# Fitting an antibody to a helix-turn-helix regulator

How does an antibody grip a surface where hydrocarbon patches lie among charges of both signs? It must cover the nonpolar side chains without leaving their charged neighbors stripped of water and unpaired. That is the problem posed by this site on a helix-turn-helix transcriptional regulator from Eubacteriales. All structures and binding changes here come from a computational model, and none is measured.

Target sequence: MNVTYKKLWKLLIDKQITAADIRRATELSSCTMSKLRHDEPVSITVLLKVAAVLDCDISDMCEFEKSSVDR

Starting antibody Fv: VH: QVQLVQSGAEVKKPGSSVKVSCKASGGPIYYYPVSWVRQAPGQGLEWMGGILAHLGKTNYAQKFQGRVTITADESTSTAYMELSSLRSEDTAVYYCARSKIIFLPPSGGAASTMSIWGQGTTVTVSS VL: QSALTQPASVSASPGQSITISCTGTSSDIGGSAAVSWYQQHPGKAPKLLIFDVSKRPSGVSHRFSGSKSGNTASLTISGLQAEDEADYYCSSSASLTNAVFGTGTKVTVL

Co-folded model of the target and the binder:
Amino acid sequence: MNVTYKKLWKLLIDKQITAADIRRATELSSCTMSKLRHDEPVSITVLLKVAAVLDCDISDMCEFEKSSVDR
Amino acid sequence: QVQLVQSGAEVKKPGSSVKVSCKASGGPIYYYPVSWVRQAPGQGLEWMGGILAHLGKTNYAQKFQGRVTITADESTSTAYMELSSLRSEDTAVYYCARSKIIFLPPSGGAASTMSIWGQGTTVTVSS
Amino acid sequence: QSALTQPASVSASPGQSITISCTGTSSDIGGSAAVSWYQQHPGKAPKLLIFDVSKRPSGVSHRFSGSKSGNTASLTISGLQAEDEADYYCSSSASLTNAVFGTGTKVTVL
């Protein structure tokens, strides 16, 4: 199981919110923002902070994908 | 849907304190700006203060500075407002509100807009 | 700090349009700030009607519209109906943990 944040980035476009806006309103680190951009796992707390900024549910920002690279 | 449920009405004597609770159901409160607003009988809305608990940010209207304390508890999804040294003019309905965040181009700042309101708590201060 | 200035009352007949003004300064309404409008019926909590100057939340009638020019924001109610009889407050916010309300306007439907 892998996580993807494609929903998050589409939602930002729809709401006209930038990644910089998210960082300012949450005080998330550049490392954490990089994880979101590269579909790397982050804590539920990070997702709660971003969901509050976007006024959405966690399910609006991410989903799980079956891993095709897991051998 | 998120709902805010406030604690019940209170009758207080002058000089005492009151602590009103505001519990969120259907969603968290700790990660959202939360404001406290009061309304004296026949009067308008008056902003008292606000909190963004996960960032440790709290601000109070100058009129209430030194008498009001606003806190939040992540584990119970509850915000609190405590007003001390009560006077008869503090008789009012006290509302909590959870805000949505509004971004302010081009400055890059952010503001809060009170989108979800509690039902209000009547506090009566009388001898 | 200082309340935003609104007219104390406005009245009109059903079907007419009214506009409620909300006047502040260059440091609030006229500056980089979010402007919102709230409707309050007697004995009820306020309800968000307009946010970010002109945007409507889901479920709010298109009869309500907002705008601003200079230091004045405006709420317009078109096609006035009996249920629009309420108190209306503007508000301005420039940070995550601050807001200021207008003095309030009572709308009477004749």

Numbering runs sequentially along each chain, and antibody residues are marked VH or VL. Each design is made from and compared with the template, the best sequence up to that point.

## 1. VH F103V

VH F103, in CDR-H3, rests against target I17, D21, A25 and V53. What happens when it shrinks to valine?

Result: The substitution is predicted to impair binding, and the starting template stays. The model cannot place this design reliably, so its contacts are unknown. Valine may be too short to span the largely nonpolar patch.

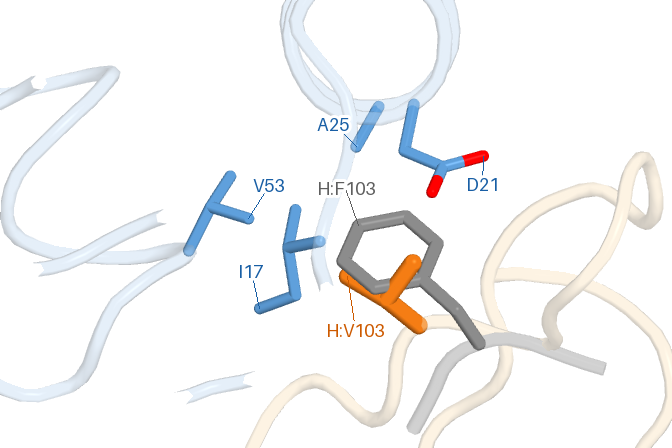
VH F103V beside target I17, D21, A25 and V53, with the old side chain gray, the new one orange and target residues blue. In every panel, a dashed line is a polar contact in that particular model; the text goes by what most predictions agree on, which may be fewer bonds.

## 2. VH L55Y

VH L55, in CDR-H2, leans on target E27. How does a tyrosine fare there?

Result: Computed binding goes down sharply, and the template is unchanged. The modelled pose is too uncertain to reveal a cause.

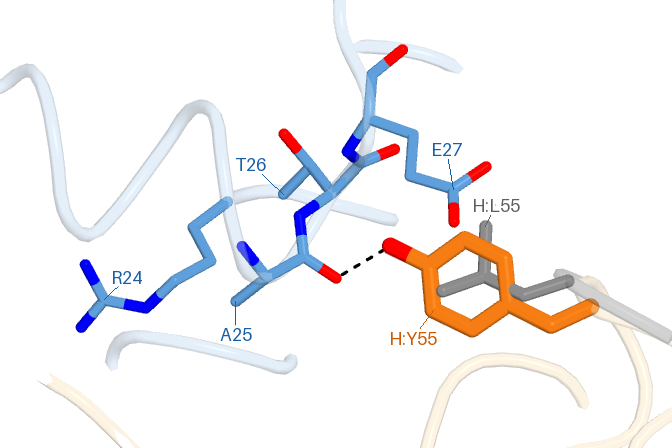
VH L55Y near target R24, A25, T26 and E27.

## 3. VH P105R and VL S95T

Neither VH P105 in CDR-H3 nor VL S95 in CDR-L3 touches the target consistently. What do arginine and threonine bring?

Result: The pair is strongly favored by the calculation and becomes the template. VH R105 forms a salt bridge with target D21 and hydrogen-bonds to the target Q16 backbone, while VL T95 makes no lasting contact. Arginine's reach and charge are the likelier explanation, though this design cannot separate the substitutions.

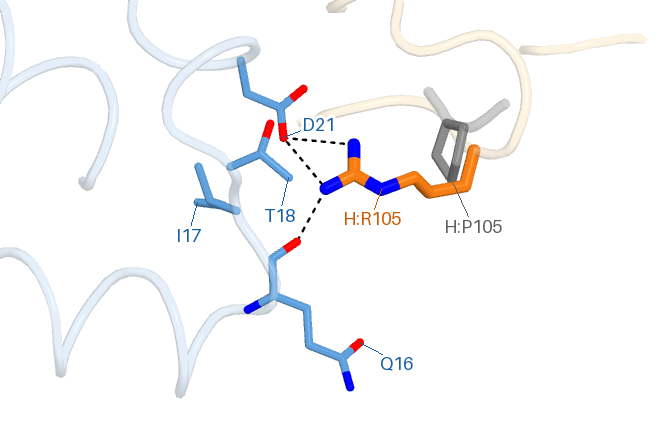
VH P105R with target Q16, I17, T18 and D21.

## 4. VH A110I and VL D28N

VH A110 in CDR-H3 and VL D28 in CDR-L1 also lack regular contacts. What follows from enlarging one and neutralizing the other?

Result: This design outperforms the template in silico and replaces it. VH I110 settles against target R24 and A25, while VL N28 still has no stable partner. Isoleucine plausibly covers the alanine and the arginine's hydrocarbon stem, but neither substitution is tested alone.

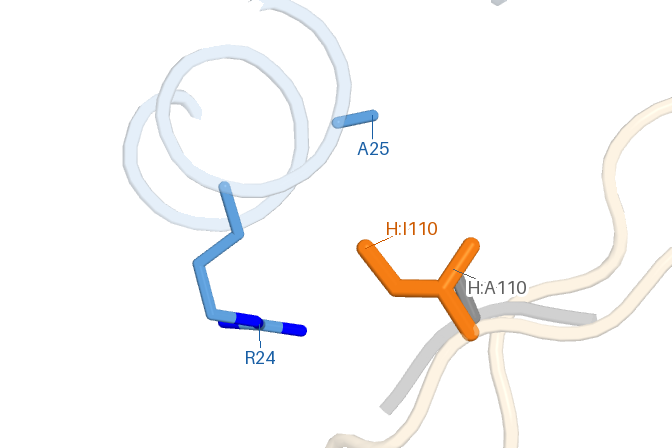
VH A110I next to target R24 and A25.

## 5. VH Y31H and VH L55Y

VH Y31, in CDR-H1, lies against target L48 and K49, and VH L55 against target E27. How does histidine at the first combine with tyrosine at the second?

Result: The combination is predicted to be very harmful and is dropped. VH H31 keeps the same partners. VH Y55 moves onto target T26 and hydrogen-bonds to the backbone of target A25 and T26, while VH H54 gains a hydrogen bond to target K49. These contacts do not explain the loss, though VH L55Y also fares poorly alone.

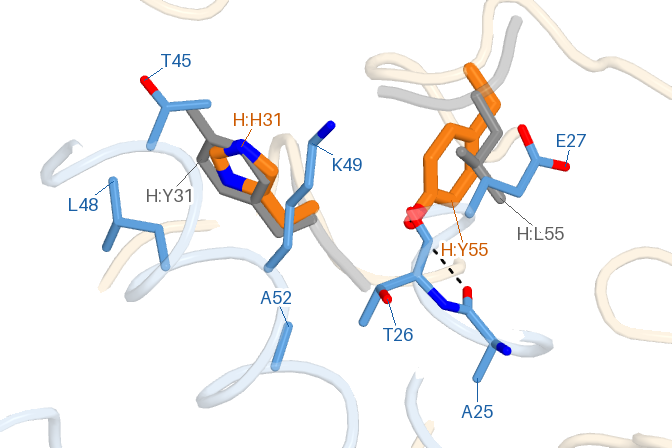
VH Y31H and L55Y with target A25, T26, E27, L48 and K49.

## 6. VH Y32M and VH I101L

VH Y32 touches target A52 and D55, hydrogen-bonding to the latter, and VH I101 sits on target V53. What if they become methionine and leucine?

Result: Computed binding goes down, so the template stands. VH L101 still meets target V53, but VH M32 retains only target A52. The missing tyrosine hydroxyl or leucine's different branching could be responsible.

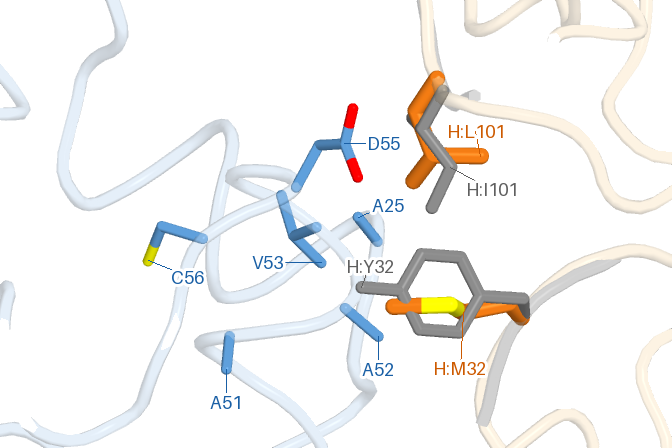
VH Y32M and I101L near target A52, V53 and D55.

## 7. VH H54E

VH H54, in CDR-H2, lies against target K49. What does a negative charge do beside that lysine?

Result: Glutamate is disfavored by the calculation and is not kept. VH E54 preserves the contact and adds a salt bridge to target K49. That pairing may not repay the cost of pulling water away from the carboxylate.

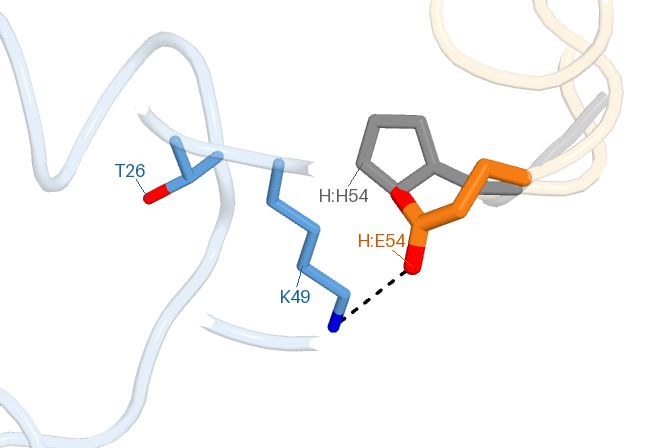
VH H54E with target T26 and K49.

## 8. VH Y31I and VH I110L

VH Y31 contacts target L48 and K49, while VH I110 covers target R24 and A25. How do isoleucine and leucine, respectively, compare?

Result: The design underperforms badly in silico and is set aside. VH I31 adds target A52 to its partners, but VH L110 loses target R24. Target D55 also loses its contacts with VH Y32 and its salt bridge with VH R98. Changes in side-chain shape may have shifted the wider interface.

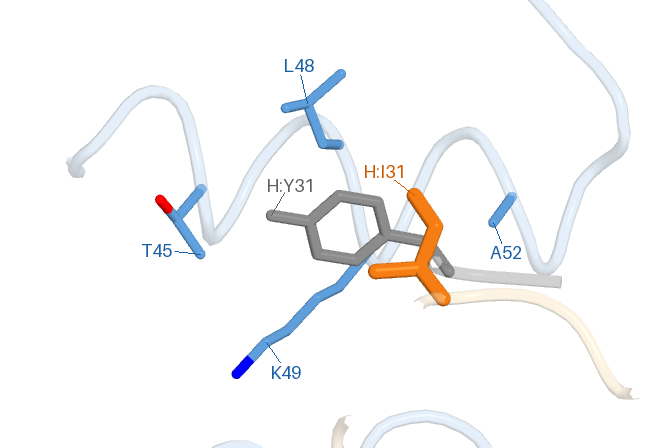
VH Y31I with target T45, L48, K49 and A52.

## 9. VH L55W and VH K100I

VH L55 touches target E27, and VH K100 only grazes target D55. What is the effect of tryptophan and isoleucine in their places?

Result: Together they are predicted to impair binding, and neither is retained. VH W55 spreads over target A25, T26 and E27, and VH I100 presses against target D55. Placing hydrocarbon beside these acids, while removing a positive charge, may cost more than the extra coverage earns.

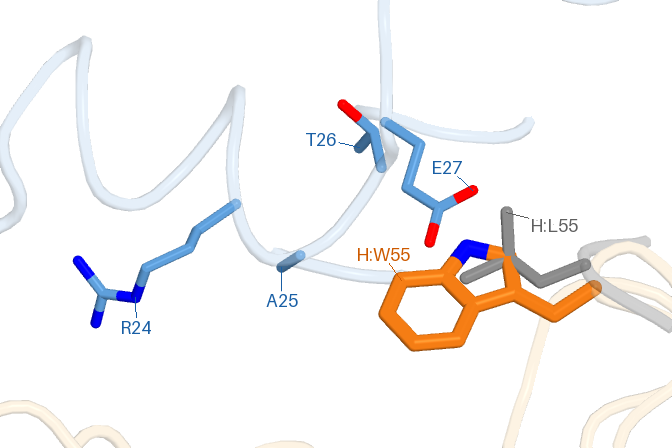
VH L55W beside target R24, A25, T26 and E27.

## 10. VH S112A

VH S112, in CDR-H3, has no persistent target contact. Does its hydroxyl matter?

Result: The substitution is predicted to be harmless, with binding about the same, and the template keeps serine. Alanine does not engage the target either, which probably explains the indifference.

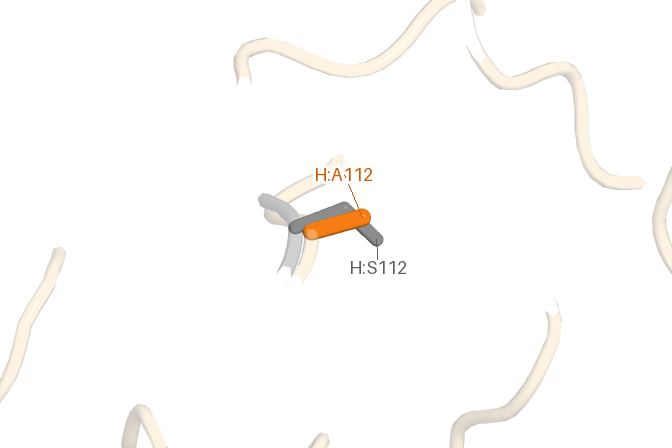
VH S112A, with no target residue close enough to draw.

## 11. VH Y31V and VH Y32R

VH Y31 meets target L48 and K49, and VH Y32 meets target A52 and hydrogen-bonds to target D55. What happens with valine and arginine instead?

Result: The pair is disfavored by the calculation, so both tyrosines remain. VH R32 touches target A52, hydrogen-bonds to its backbone and forms a salt bridge with target D55. VH V31 contacts target K49 and A52 but leaves target L48. Lost aromatic surface may outweigh the new polar bonds.

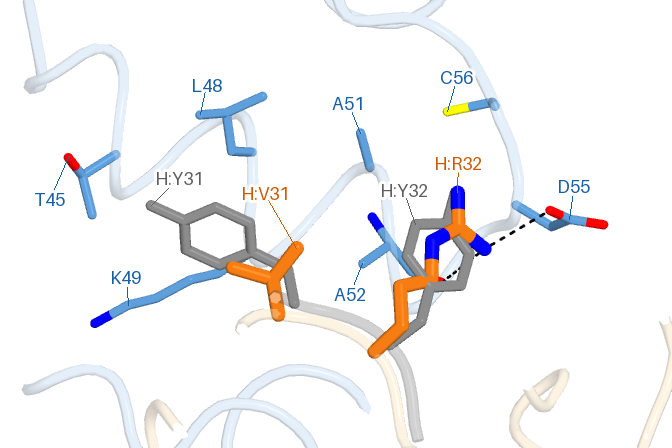
VH Y31V and Y32R with target L48, K49, A52 and D55.

## 12. VH L55Y and VH G108I

VH L55 rests on target E27, and the backbone of VH G108 hydrogen-bonds to target R24. How does the design respond to tyrosine and isoleucine there?

Result: Computed binding falls steeply, and the template holds. VH Y55 touches target T26 and E27 and bonds to the backbone of target A25 and T26. VH I108 merely brushes target R24, and VH Y32 loses its hydrogen bond to target D55. The loop may need glycine's flexibility, but VH L55Y could account for the drop by itself.

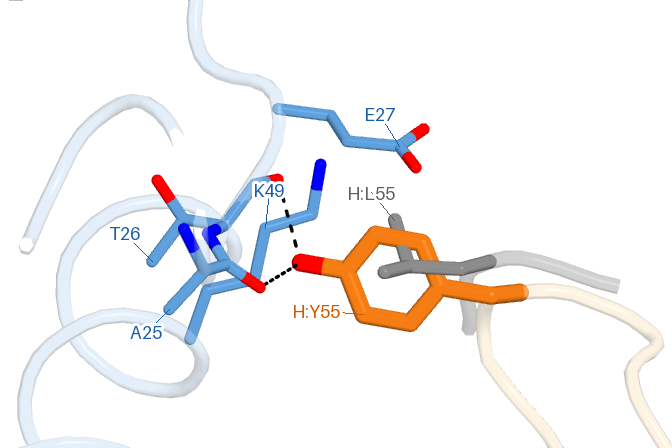
VH L55Y with target A25, T26, E27 and K49.

## 13. VH R105M

VH R105 bonds to target D21 and the target Q16 backbone, yet lies near the like charge of target R24. What does a long, neutral methionine do here?

Result: It is predicted to impair binding severely, and arginine stays. VH M105 finds no lasting partner, and VH Y32 lets go of target D55, although VH Y31 gains target T45. This isolated change suggests that arginine's polar bonds outweigh the nearby repulsion, and supports its role in design 3.

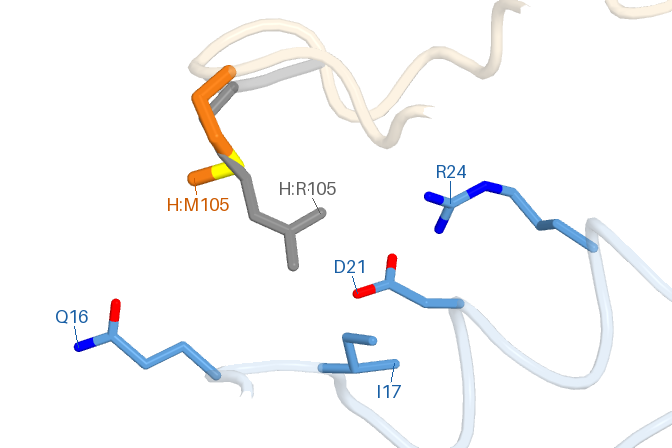
VH R105M near target Q16, I17, D21 and R24.

## 14. VH P28L

VH P28, in CDR-H1, makes no sustained contact with the target. What changes with leucine?

Result: The substitution is predicted to be helpful and joins the template. VH L28 reaches target L48, and this nonpolar contact plausibly supplies the gain. VH Y32 loses its contacts with target D55, so those appear dispensable.

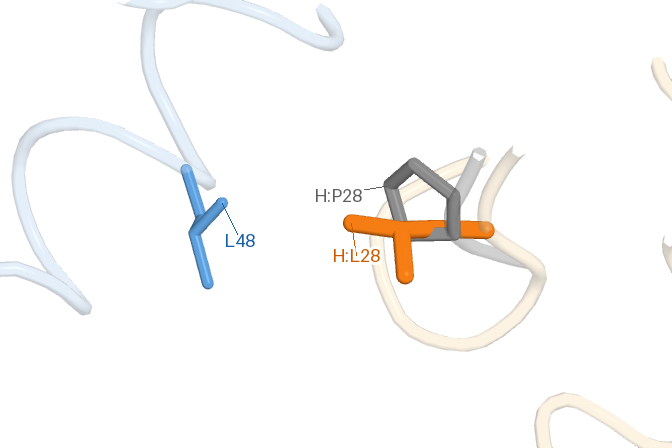
VH P28L beside target L48.

## 15. VH K57D and VH F103W

VH K57 forms a salt bridge with target E27, and VH F103 covers target I17, D21, A25 and V53. What comes of reversing the charge and enlarging the ring?

Result: This design is heavily disfavored by the calculation and is discarded. VH W103 keeps the old partners, adds target I22 and hydrogen-bonds to the target V53 backbone, and VH R105 no longer sits close to target R24. VH D57, however, loses the salt bridge. Charge reversal near target E27 is a likely cause, leaving tryptophan's own effect unresolved.

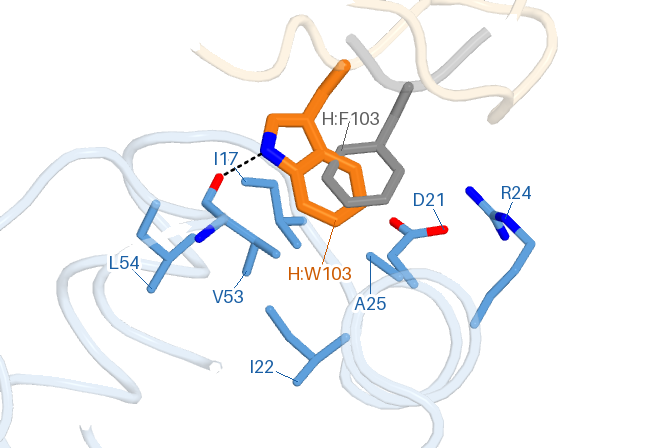
VH F103W with target I17, D21, I22, A25 and V53.

## 16. VH L55Y and VH F103I

VH L55 contacts target E27, and VH F103 spans target I17, D21, A25 and V53. What if the first becomes aromatic and the second aliphatic?

Result: The design underperforms in silico, leaving the template in place. VH Y55 touches target T26 and K49 and bonds to the target T26 backbone. VH I103 reaches only target I17 and D21. The reduced coverage fits the valine outcome, though tyrosine may share the blame.

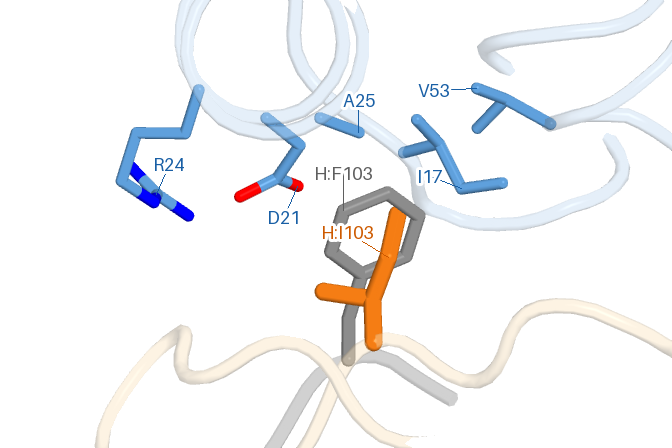
VH F103I with target I17, D21, A25 and V53.

## 17. VH Y31W and VH L55K

VH Y31 now lies along target T45, L48 and K49, and VH L55 remains on target E27. How do tryptophan and lysine fare?

Result: Computed binding goes down, and neither substitution is adopted. VH W31 keeps the same partners, and VH K100 comes to rest on target D55. VH K55 bonds to the target A25 backbone and forms a salt bridge with target E27, but VH K57 loses its own. The lysines may simply compete for the same acid.

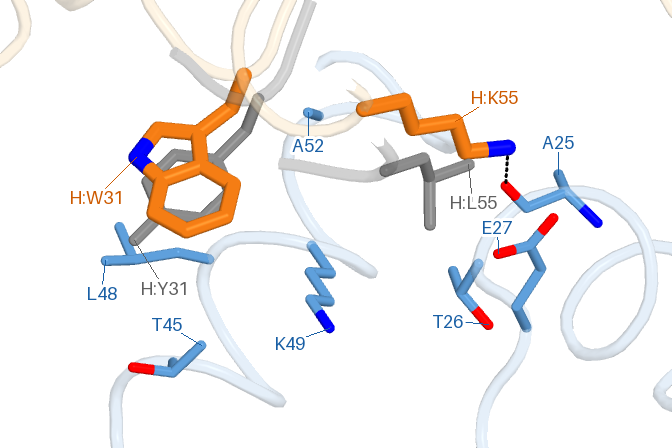
VH Y31W and L55K with target A25, E27, T45, L48 and K49.

## What does this target want from a binder?

The best design is number 14, carrying VH P28L, P105R and A110I with VL D28N and S95T. It is predicted to bind far better than the start, through a confidently modelled interface.

Final sequence: VH: QVQLVQSGAEVKKPGSSVKVSCKASGGLIYYYPVSWVRQAPGQGLEWMGGILAHLGKTNYAQKFQGRVTITADESTSTAYMELSSLRSEDTAVYYCARSKIIFLRPSGGIASTMSIWGQGTTVTVSS VL: QSALTQPASVSASPGQSITISCTGTSSNIGGSAAVSWYQQHPGKAPKLLIFDVSKRPSGVSHRFSGSKSGNTASLTISGLQAEDEADYYCSSSATLTNAVFGTGTKVTVL

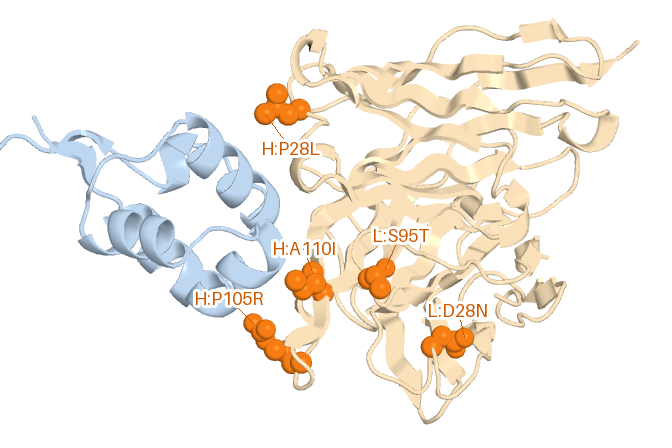
The final complex, with the target pale blue, the antibody pale orange and substituted side chains as orange spheres.

The predictions favor an interface carried by VH. In CDR-H3, they favor a broad ring, VH F103, over target I17, A25 and V53, supported by VH I101. VH R105 supplies a long, positive hydrogen-bond donor for target D21 and the Q16 backbone. Target R24 meets the backbone of VH G108 and the branched hydrocarbon of VH I110.

Around target L48, K49 and A52, the calculation favors nonpolar VH L28 and the rings of VH Y31, Y32 and H54. Near target E27, it favors compact VH L55 beside positive VH K57. Several of these positions change only in pairs, so their individual preferences are less certain.

The predictions argue against small aliphatic residues at VH 103, methionine at VH 105, glutamate at VH 54, bulky rings at VH 55 and probably an acid at VH 57. Extra hydrogen bonds or salt bridges are no guarantee: every predicted gain here comes from recruiting a position that previously made no steady contact.